Engineer: A tryptophan follows two leucines in a strand of our target, a thioredoxin from Cytophagales. The target sequence is MPSEKNEGTSEVPAGMSQDEFQKLIASTQPVLIDFFAPWCAPCKQMAPTLEKLTKEYAGKATIKTINYDDNKALARSLQVDEIPVFLLYKNGMLLWRGMGLMPEKEFREVIDGAL

The starting nanobody is QVQLVESGGGLVQAGGSLRLSCGASGTTLPISDGGWYRQASGKQRELVASIDLGRKTKYADSVKGRFTISRDNAKNTVYLQMNSLKPEDTAVYYCKAGMFEGVTEDTYWGQGTQVTVSS

A model of the two together, with the target as the first chain:
Amino acid sequence: MPSEKNEGTSEVPAGMSQDEFQKLIASTQPVLIDFFAPWCAPCKQMAPTLEKLTKEYAGKATIKTINYDDNKALARSLQVDEIPVFLLYKNGMLLWRGMGLMPEKEFREVIDGAL
Amino acid sequence: QVQLVESGGGLVQAGGSLRLSCGASGTTLPISDGGWYRQASGKQRELVASIDLGRKTKYADSVKGRFTISRDNAKNTVYLQMNSLKPEDTAVYYCKAGMFEGVTEDTYWGQGTQVTVSS
């Protein structure tokens, strides 16, 4: 049997690795992380807004939707215990955290505040 | 060590204006939420104004229309423009700022700057 498989980290999730996440948030442009799941009704309500903003901010900011069920280890490390949760990063540093249904205006304000 | 540094206080005649500035030193962490509080002699410290990253603001009723909070994120600085000053605005003004260390937001306070409004 494996004698030492616990290397001090959770098992790597099927979704995004920690290394991939760290590279994503290291961007010099703002990165909005959206934790979602298909069973999450508020997440589904937000999807059209996030799709619109993704297109509008192309070239200026990144909006990345992350599936909560496929990324539970990452979500836990970021203290994401319920969804939707939004995390705004720039240069690897967290600038803002939002939770729940968010008006489009608030996303615009925080992204623009980070440009 | 992270330090918030206030500037812009001083003595001004009633009806005058002052602009307070608050910057962070000893860190590269950006300010998430910023605010100004004041404490008059013998009184409790009270919120004057706050501003979040998206520039949504709140003001104490006593300063609405006279004071404006703003921020310059490139300079990591929060400002308080104080117009139409009254003797009742005399107080030590403190900057408050939140910054995320990892996923945890910590709160920092400045040492304060005296504002004195003479009649």

How do they meet?

Analyst: Numbering sequentially along each chain, the binder's three CDR loops gather around the target's hydrophobic stretch from Met93 to that tryptophan, Trp96. All structures and effects here come from computation, not experiment.

Engineer: The first round is P30E, in CDR1, where the proline rests against target Met93 and Leu95. Does it weaken or strengthen binding?

Analyst: It weakens predicted binding greatly. Glu30 keeps the Leu95 contact but loses Met93. A charge probably suits this greasy patch poorly, and the proline may also shape the loop.

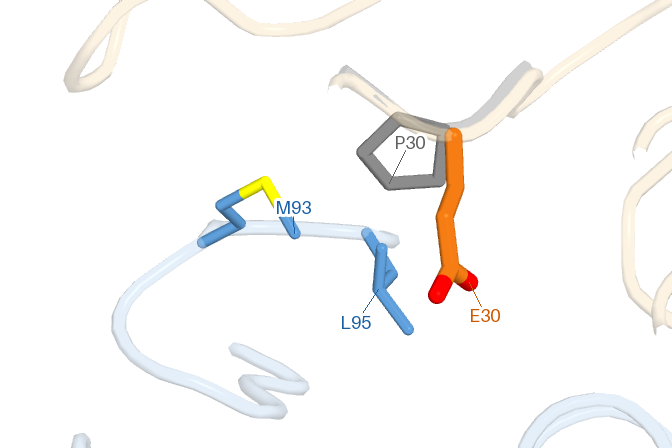
P30E beside target Met93 and Leu95, with the old side chain gray, the new one orange and target residues blue. Each close-up shows one of several predicted models, with close polar atoms joined by dashes; the text counts only contacts that most of the models share.

Engineer: Next come T28Y, R55H and F100V. Thr28 grazes target Met93, Arg55 grazes Gly113, and Phe100 in CDR3 lies against Leu94 and Leu95. True or false: these cost binding.

Analyst: True, the predicted loss is large. No reliable pose emerges, and the three effects can't be separated.

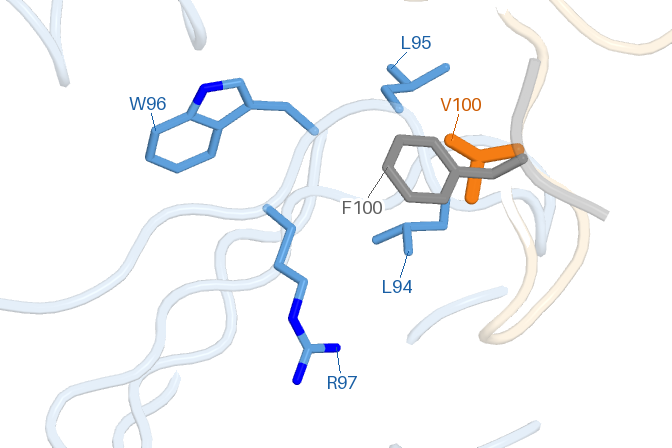
F100V overlaid on the earlier pose, near target Leu94, Leu95, Trp96 and Arg97.

Engineer: Take L53D, F100D and G102F. Leu53 contacts target Leu95 and Trp96, Phe100 covers the two leucines, and Gly102 brushes Leu94. Is the association weaker or stronger?

Analyst: Far weaker in the prediction, with no dependable placement. Two carboxylates facing a hydrophobic strand are plausibly costly, though the replaced glycine may matter too.

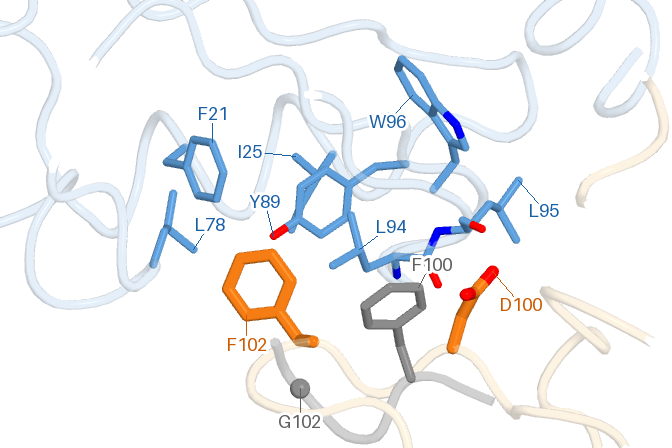
G102F and F100D overlaid on the earlier pose, with target residues including Leu78, Leu94, Leu95 and Trp96.

Engineer: Now T28N, L53W and K56R. Thr28 skims target Met93. In CDR2, Leu53 sits on target Leu95 and Trp96, while Lys56 has no steady partner. Does binding weaken or strengthen?

Analyst: It is predicted to strengthen, making this the best design so far. Trp53 keeps the leucine's contacts, adds target Leu88 and the helix residues Val110, Gly113 and Ala114, and hydrogen-bonds to the Val110 backbone. Arg56 forms a salt bridge with target Glu106, Asn28 still only skims Met93, and binder Ser32 gains a hydrogen bond to the Leu95 backbone. An indole spanning strand and helix looks useful, but this round alone can't assign credit.

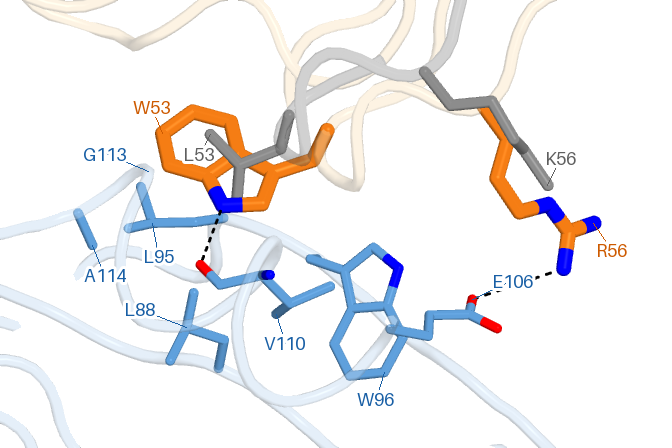
L53W and K56R among target Leu88, Leu95, Trp96, Glu106, Val110, Gly113 and Ala114.

Engineer: With those three carried forward, G102T replaces the CDR3 glycine that brushes target Leu94. True or false: it costs binding.

Analyst: True, much of the predicted binding is lost. The variant has no convincing pose. So faint a contact doesn't explain that, but the loop may need glycine's backbone freedom.

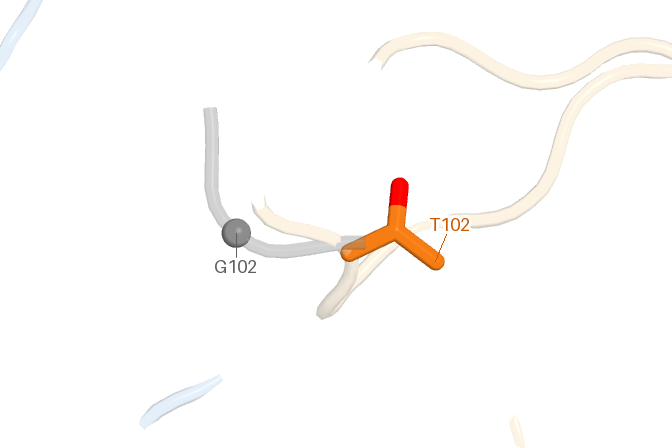
G102T overlaid on the earlier pose, with no target residue close enough to draw.

Engineer: D106V changes a CDR3 aspartate with no lasting target contact. Does it weaken or strengthen the association?

Analyst: It strengthens the modelled association and joins the best design so far. Val106 makes no steady contact either, so the contacts leave the gain unexplained.

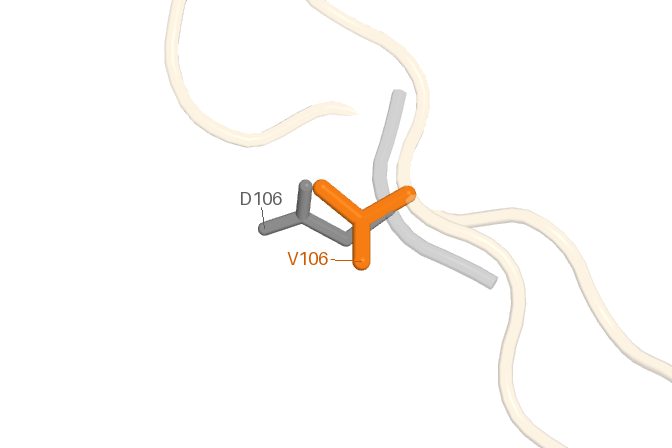
D106V, with no target residue close enough to draw.

Engineer: R55G removes the CDR2 side chain that grazes target Gly113. Does that weaken or strengthen binding?

Analyst: It sharply weakens predicted binding. The binder can't be placed reliably, which suggests the arginine does more than its marginal contact shows.

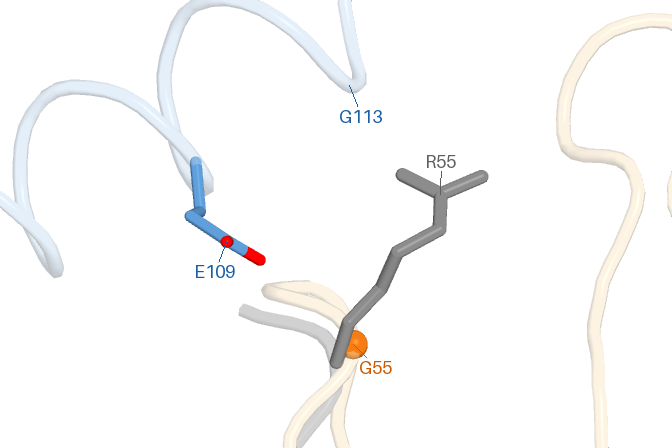
R55G overlaid on the earlier pose, near target Glu109 and Gly113.

Engineer: W53L restores leucine where tryptophan spans the target's strand and helix. True or false: binding is lost.

Analyst: True, computed binding falls. Leu53 reaches only target Leu95 and Trp96, and the hydrogen bonds from binder positions 53 and 32 disappear. This isolates the tryptophan's contribution, which probably comes from its reach and its ring NH.

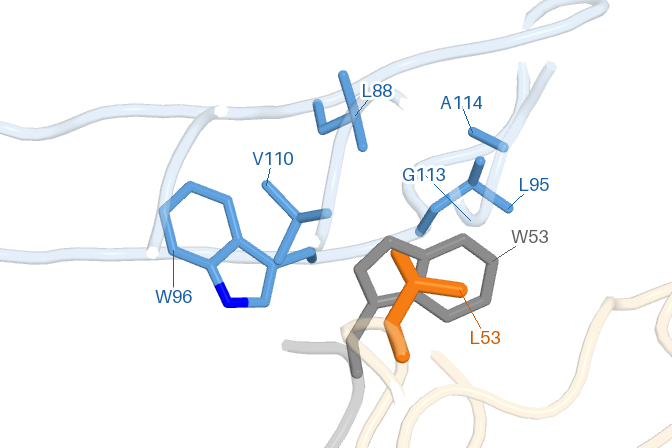
W53L among target Leu88, Leu95, Trp96, Val110, Gly113 and Ala114.

Engineer: S32R replaces the CDR1 serine bonded to the target's Leu95 backbone. Is the association weaker or stronger?

Analyst: Neither, it is predicted to stay about level, and serine is kept. Arg32 only brushes Leu95, so that hydrogen bond seems dispensable.

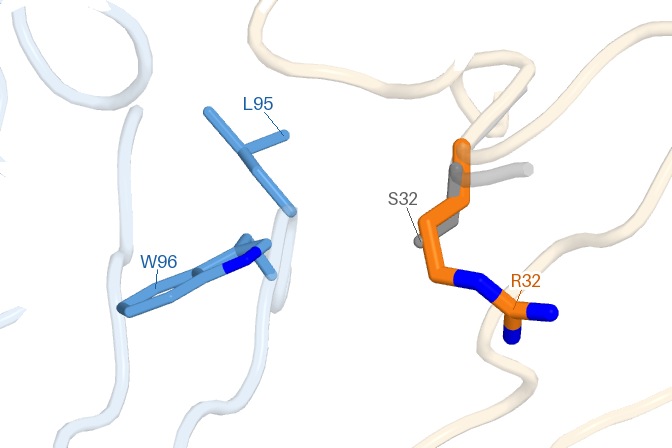
S32R beside target Leu95 and Trp96.

Engineer: Binder Phe100 now lies against target Leu94, Leu95 and Trp96. Does F100L weaken or strengthen binding?

Analyst: It weakens predicted binding severely, leaving no trustworthy pose. Hydrophobicity alone seems insufficient, and this patch may need the broad, flat face of a ring.

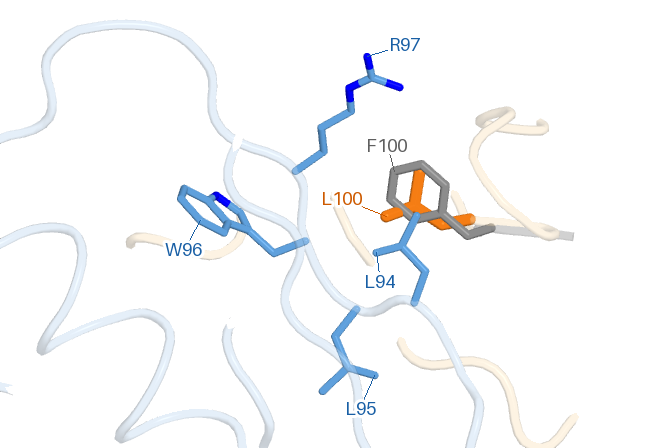
F100L near target Leu94, Leu95, Trp96 and Arg97.

Engineer: D52T alters a CDR2 aspartate that currently has no steady target partner. True or false: it costs binding.

Analyst: False, predicted binding improves, and Thr52 enters the best design so far. It has no steady partner either, and binder Ser32 loses its hydrogen bond. Asp52 lay near target Glu106 in the starting design, so relief of charge repulsion is possible, though unproven.

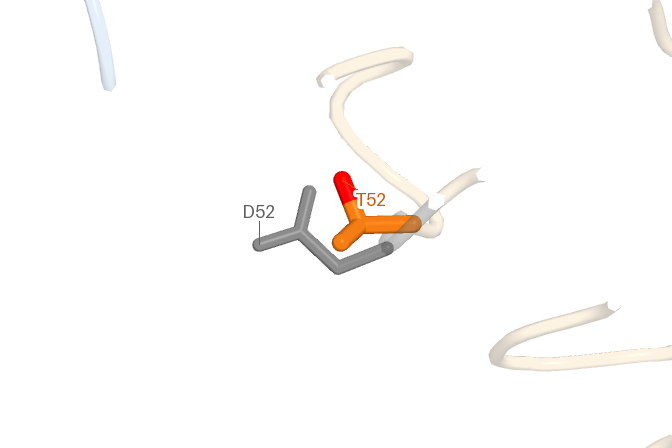
D52T, with no target residue close enough to draw.

Engineer: W53M puts methionine where the indole bridges the target's strand and helix. Does the association weaken or strengthen?

Analyst: The computed association weakens. Met53 contacts target Leu95, Trp96, Gly113 and Ala114, but misses Leu88, Val110 and the hydrogen bond. A slim, flexible chain probably fills the space less well.

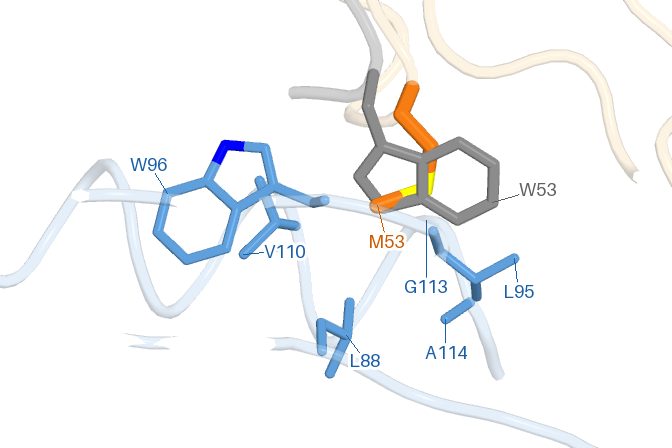
W53M among target Leu88, Leu95, Trp96, Val110, Gly113 and Ala114.

Engineer: R55Y puts a ring where arginine lightly touches target Gly113. Is binding weaker or stronger?

Analyst: Much weaker, by prediction, with no settled pose. Neither tiny glycine nor bulky tyrosine substitutes, so the positive charge may matter near the target helix's glutamates.

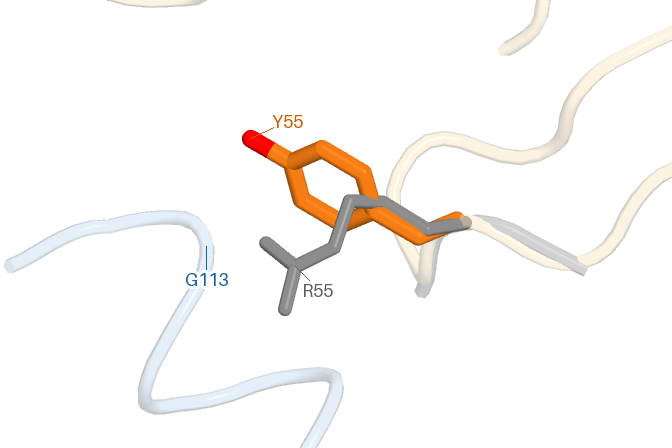
R55Y overlaid on the earlier pose, near target Gly113.

Engineer: Consider L29W, R55V and T104V. Leu29 leans on target Met93, while Arg55 and Thr104 just reach target Gly113 and Gln79, respectively. True or false: these cost binding.

Analyst: True, the expected loss is large, and the placement is uncertain. That fits the other Arg55 replacements, but no mutation is isolated here.

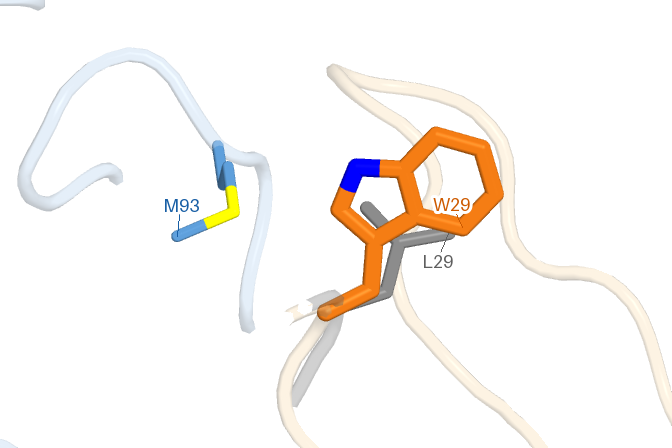
L29W overlaid on the earlier pose, beside target Met93.

Engineer: How about D33R, W53V and V106E? Binder Asp33 and Val106 lack steady contacts, and Trp53 spans the target's strand and helix. Does the association weaken or strengthen?

Analyst: It weakens greatly in the model. Val53 touches only target Trp96 and Val110, and neither new charge finds a steady partner. Lost packing probably contributes, though the charges may too.

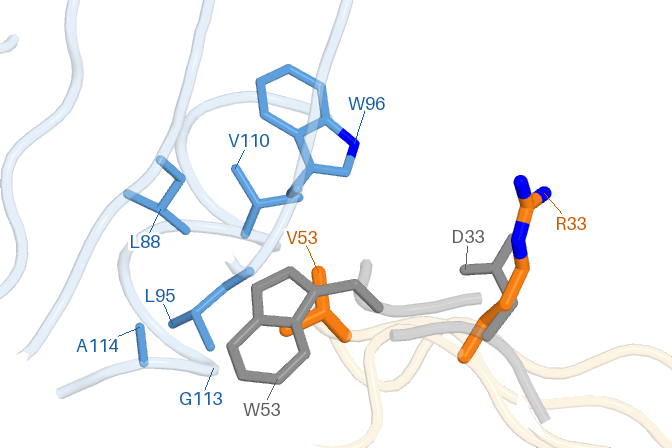
W53V and D33R, with target Leu88, Leu95, Trp96, Val110, Gly113 and Ala114.

Engineer: W53Q, F100L and V103T change both aromatics on target Leu95 and Trp96, plus the CDR3 valine against target Leu78 and Gln79. Do they weaken or strengthen binding?

Analyst: They weaken predicted binding heavily, and no credible pose remains. F100L did that alone, so this round says little about the other two.

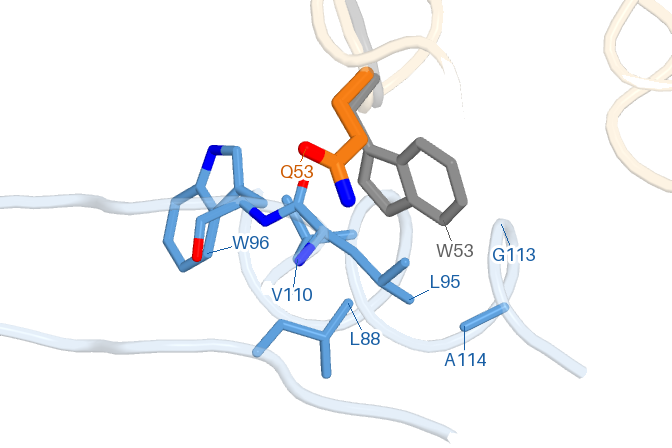
W53Q overlaid on the earlier pose, among target Leu88, Leu95, Trp96, Val110, Gly113 and Ala114.

Engineer: Next are P30I, S32G and T104I. Pro30 rests on target Met93 and Leu95, Ser32 now grazes Leu95, and Thr104 grazes Gln79. True or false: binding suffers.

Analyst: True, modelled binding drops steeply. Gly32 and Ile104 keep the faint contacts and Ile30 keeps Leu95, but both Ile30 and binder Leu29 lose target Met93. As with P30E, this hints that proline positions CDR1, although the other mutations could contribute.

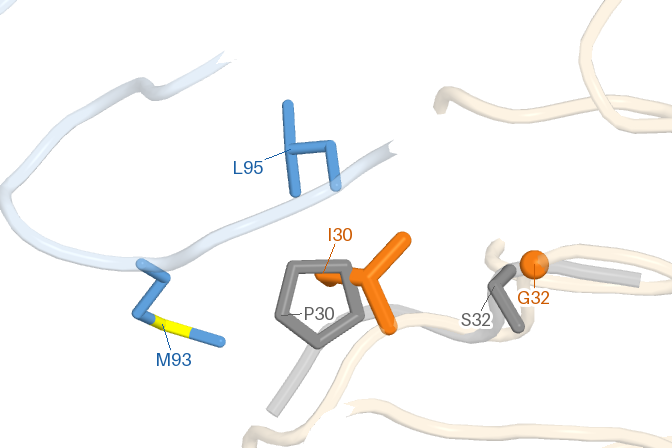
P30I and S32G beside target Met93 and Leu95.

Engineer: G102K puts lysine at the glycine skimming target Leu94. Does it weaken or strengthen the association?

Analyst: It weakens the predicted association. Lys102 still only skims Leu94, and binder Ser32 regains its hydrogen bond. As with threonine, a side chain here may disturb the loop's shape.

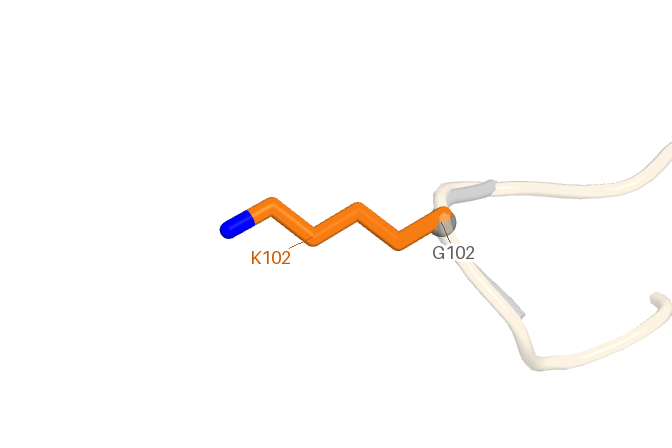
G102K, with no target residue close enough to draw.

Engineer: W53L comes up again, now beside Thr52, replacing the ring that reaches from target Leu88 to the helix. Does binding weaken or strengthen?

Analyst: Predicted binding weakens again. Leu53 holds only target Leu95 and Trp96, and binder Phe100 loses its Trp96 contact, so the tryptophan may help seat other parts of the interface.

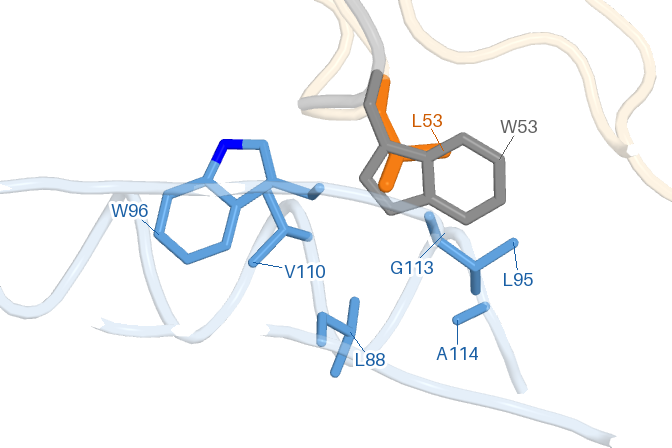
W53L among target Leu88, Leu95, Trp96, Val110, Gly113 and Ala114.

Engineer: Which design is best overall?

Analyst: The one carrying T28N, D52T, L53W, K56R and D106V. It is predicted to bind far better than the start, with a confidently modelled interface. Its sequence is QVQLVESGGGLVQAGGSLRLSCGASGTNLPISDGGWYRQASGKQRELVASITWGRRTKYADSVKGRFTISRDNAKNTVYLQMNSLKPEDTAVYYCKAGMFEGVTEVTYWGQGTQVTVSS

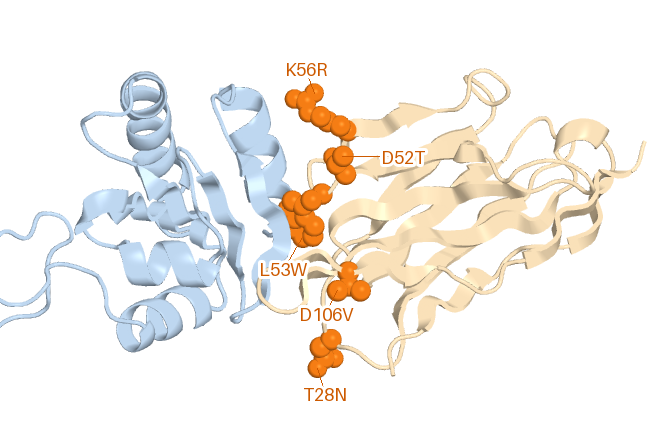
The whole final complex, with the target pale blue, the binder pale orange and side chains that differ from the start as orange spheres.

Engineer: So what does this target want from a binder?

Analyst: The predictions favor two aromatics on its hydrophobic strand: tryptophan at binder position 53, reaching across to bond with the target's Val110 backbone, and phenylalanine at 100, covering Leu94 through Trp96. Around them, binder Leu29 and Pro30 cover target Met93, and Val103 meets target Leu78 and Gln79. Framework Asn73 hydrogen-bonds to the target's Gly113 backbone, and binder Arg56 pairs with a helix glutamate, Glu109 in the final model.

They also favor arginine at 55, glycine at 102, and threonine and valine over aspartate at 52 and 106, although these binder positions make little or no contact. They argue against shrinking either aromatic, replacing Pro30, or pointing acidic side chains at the hydrophobic strand.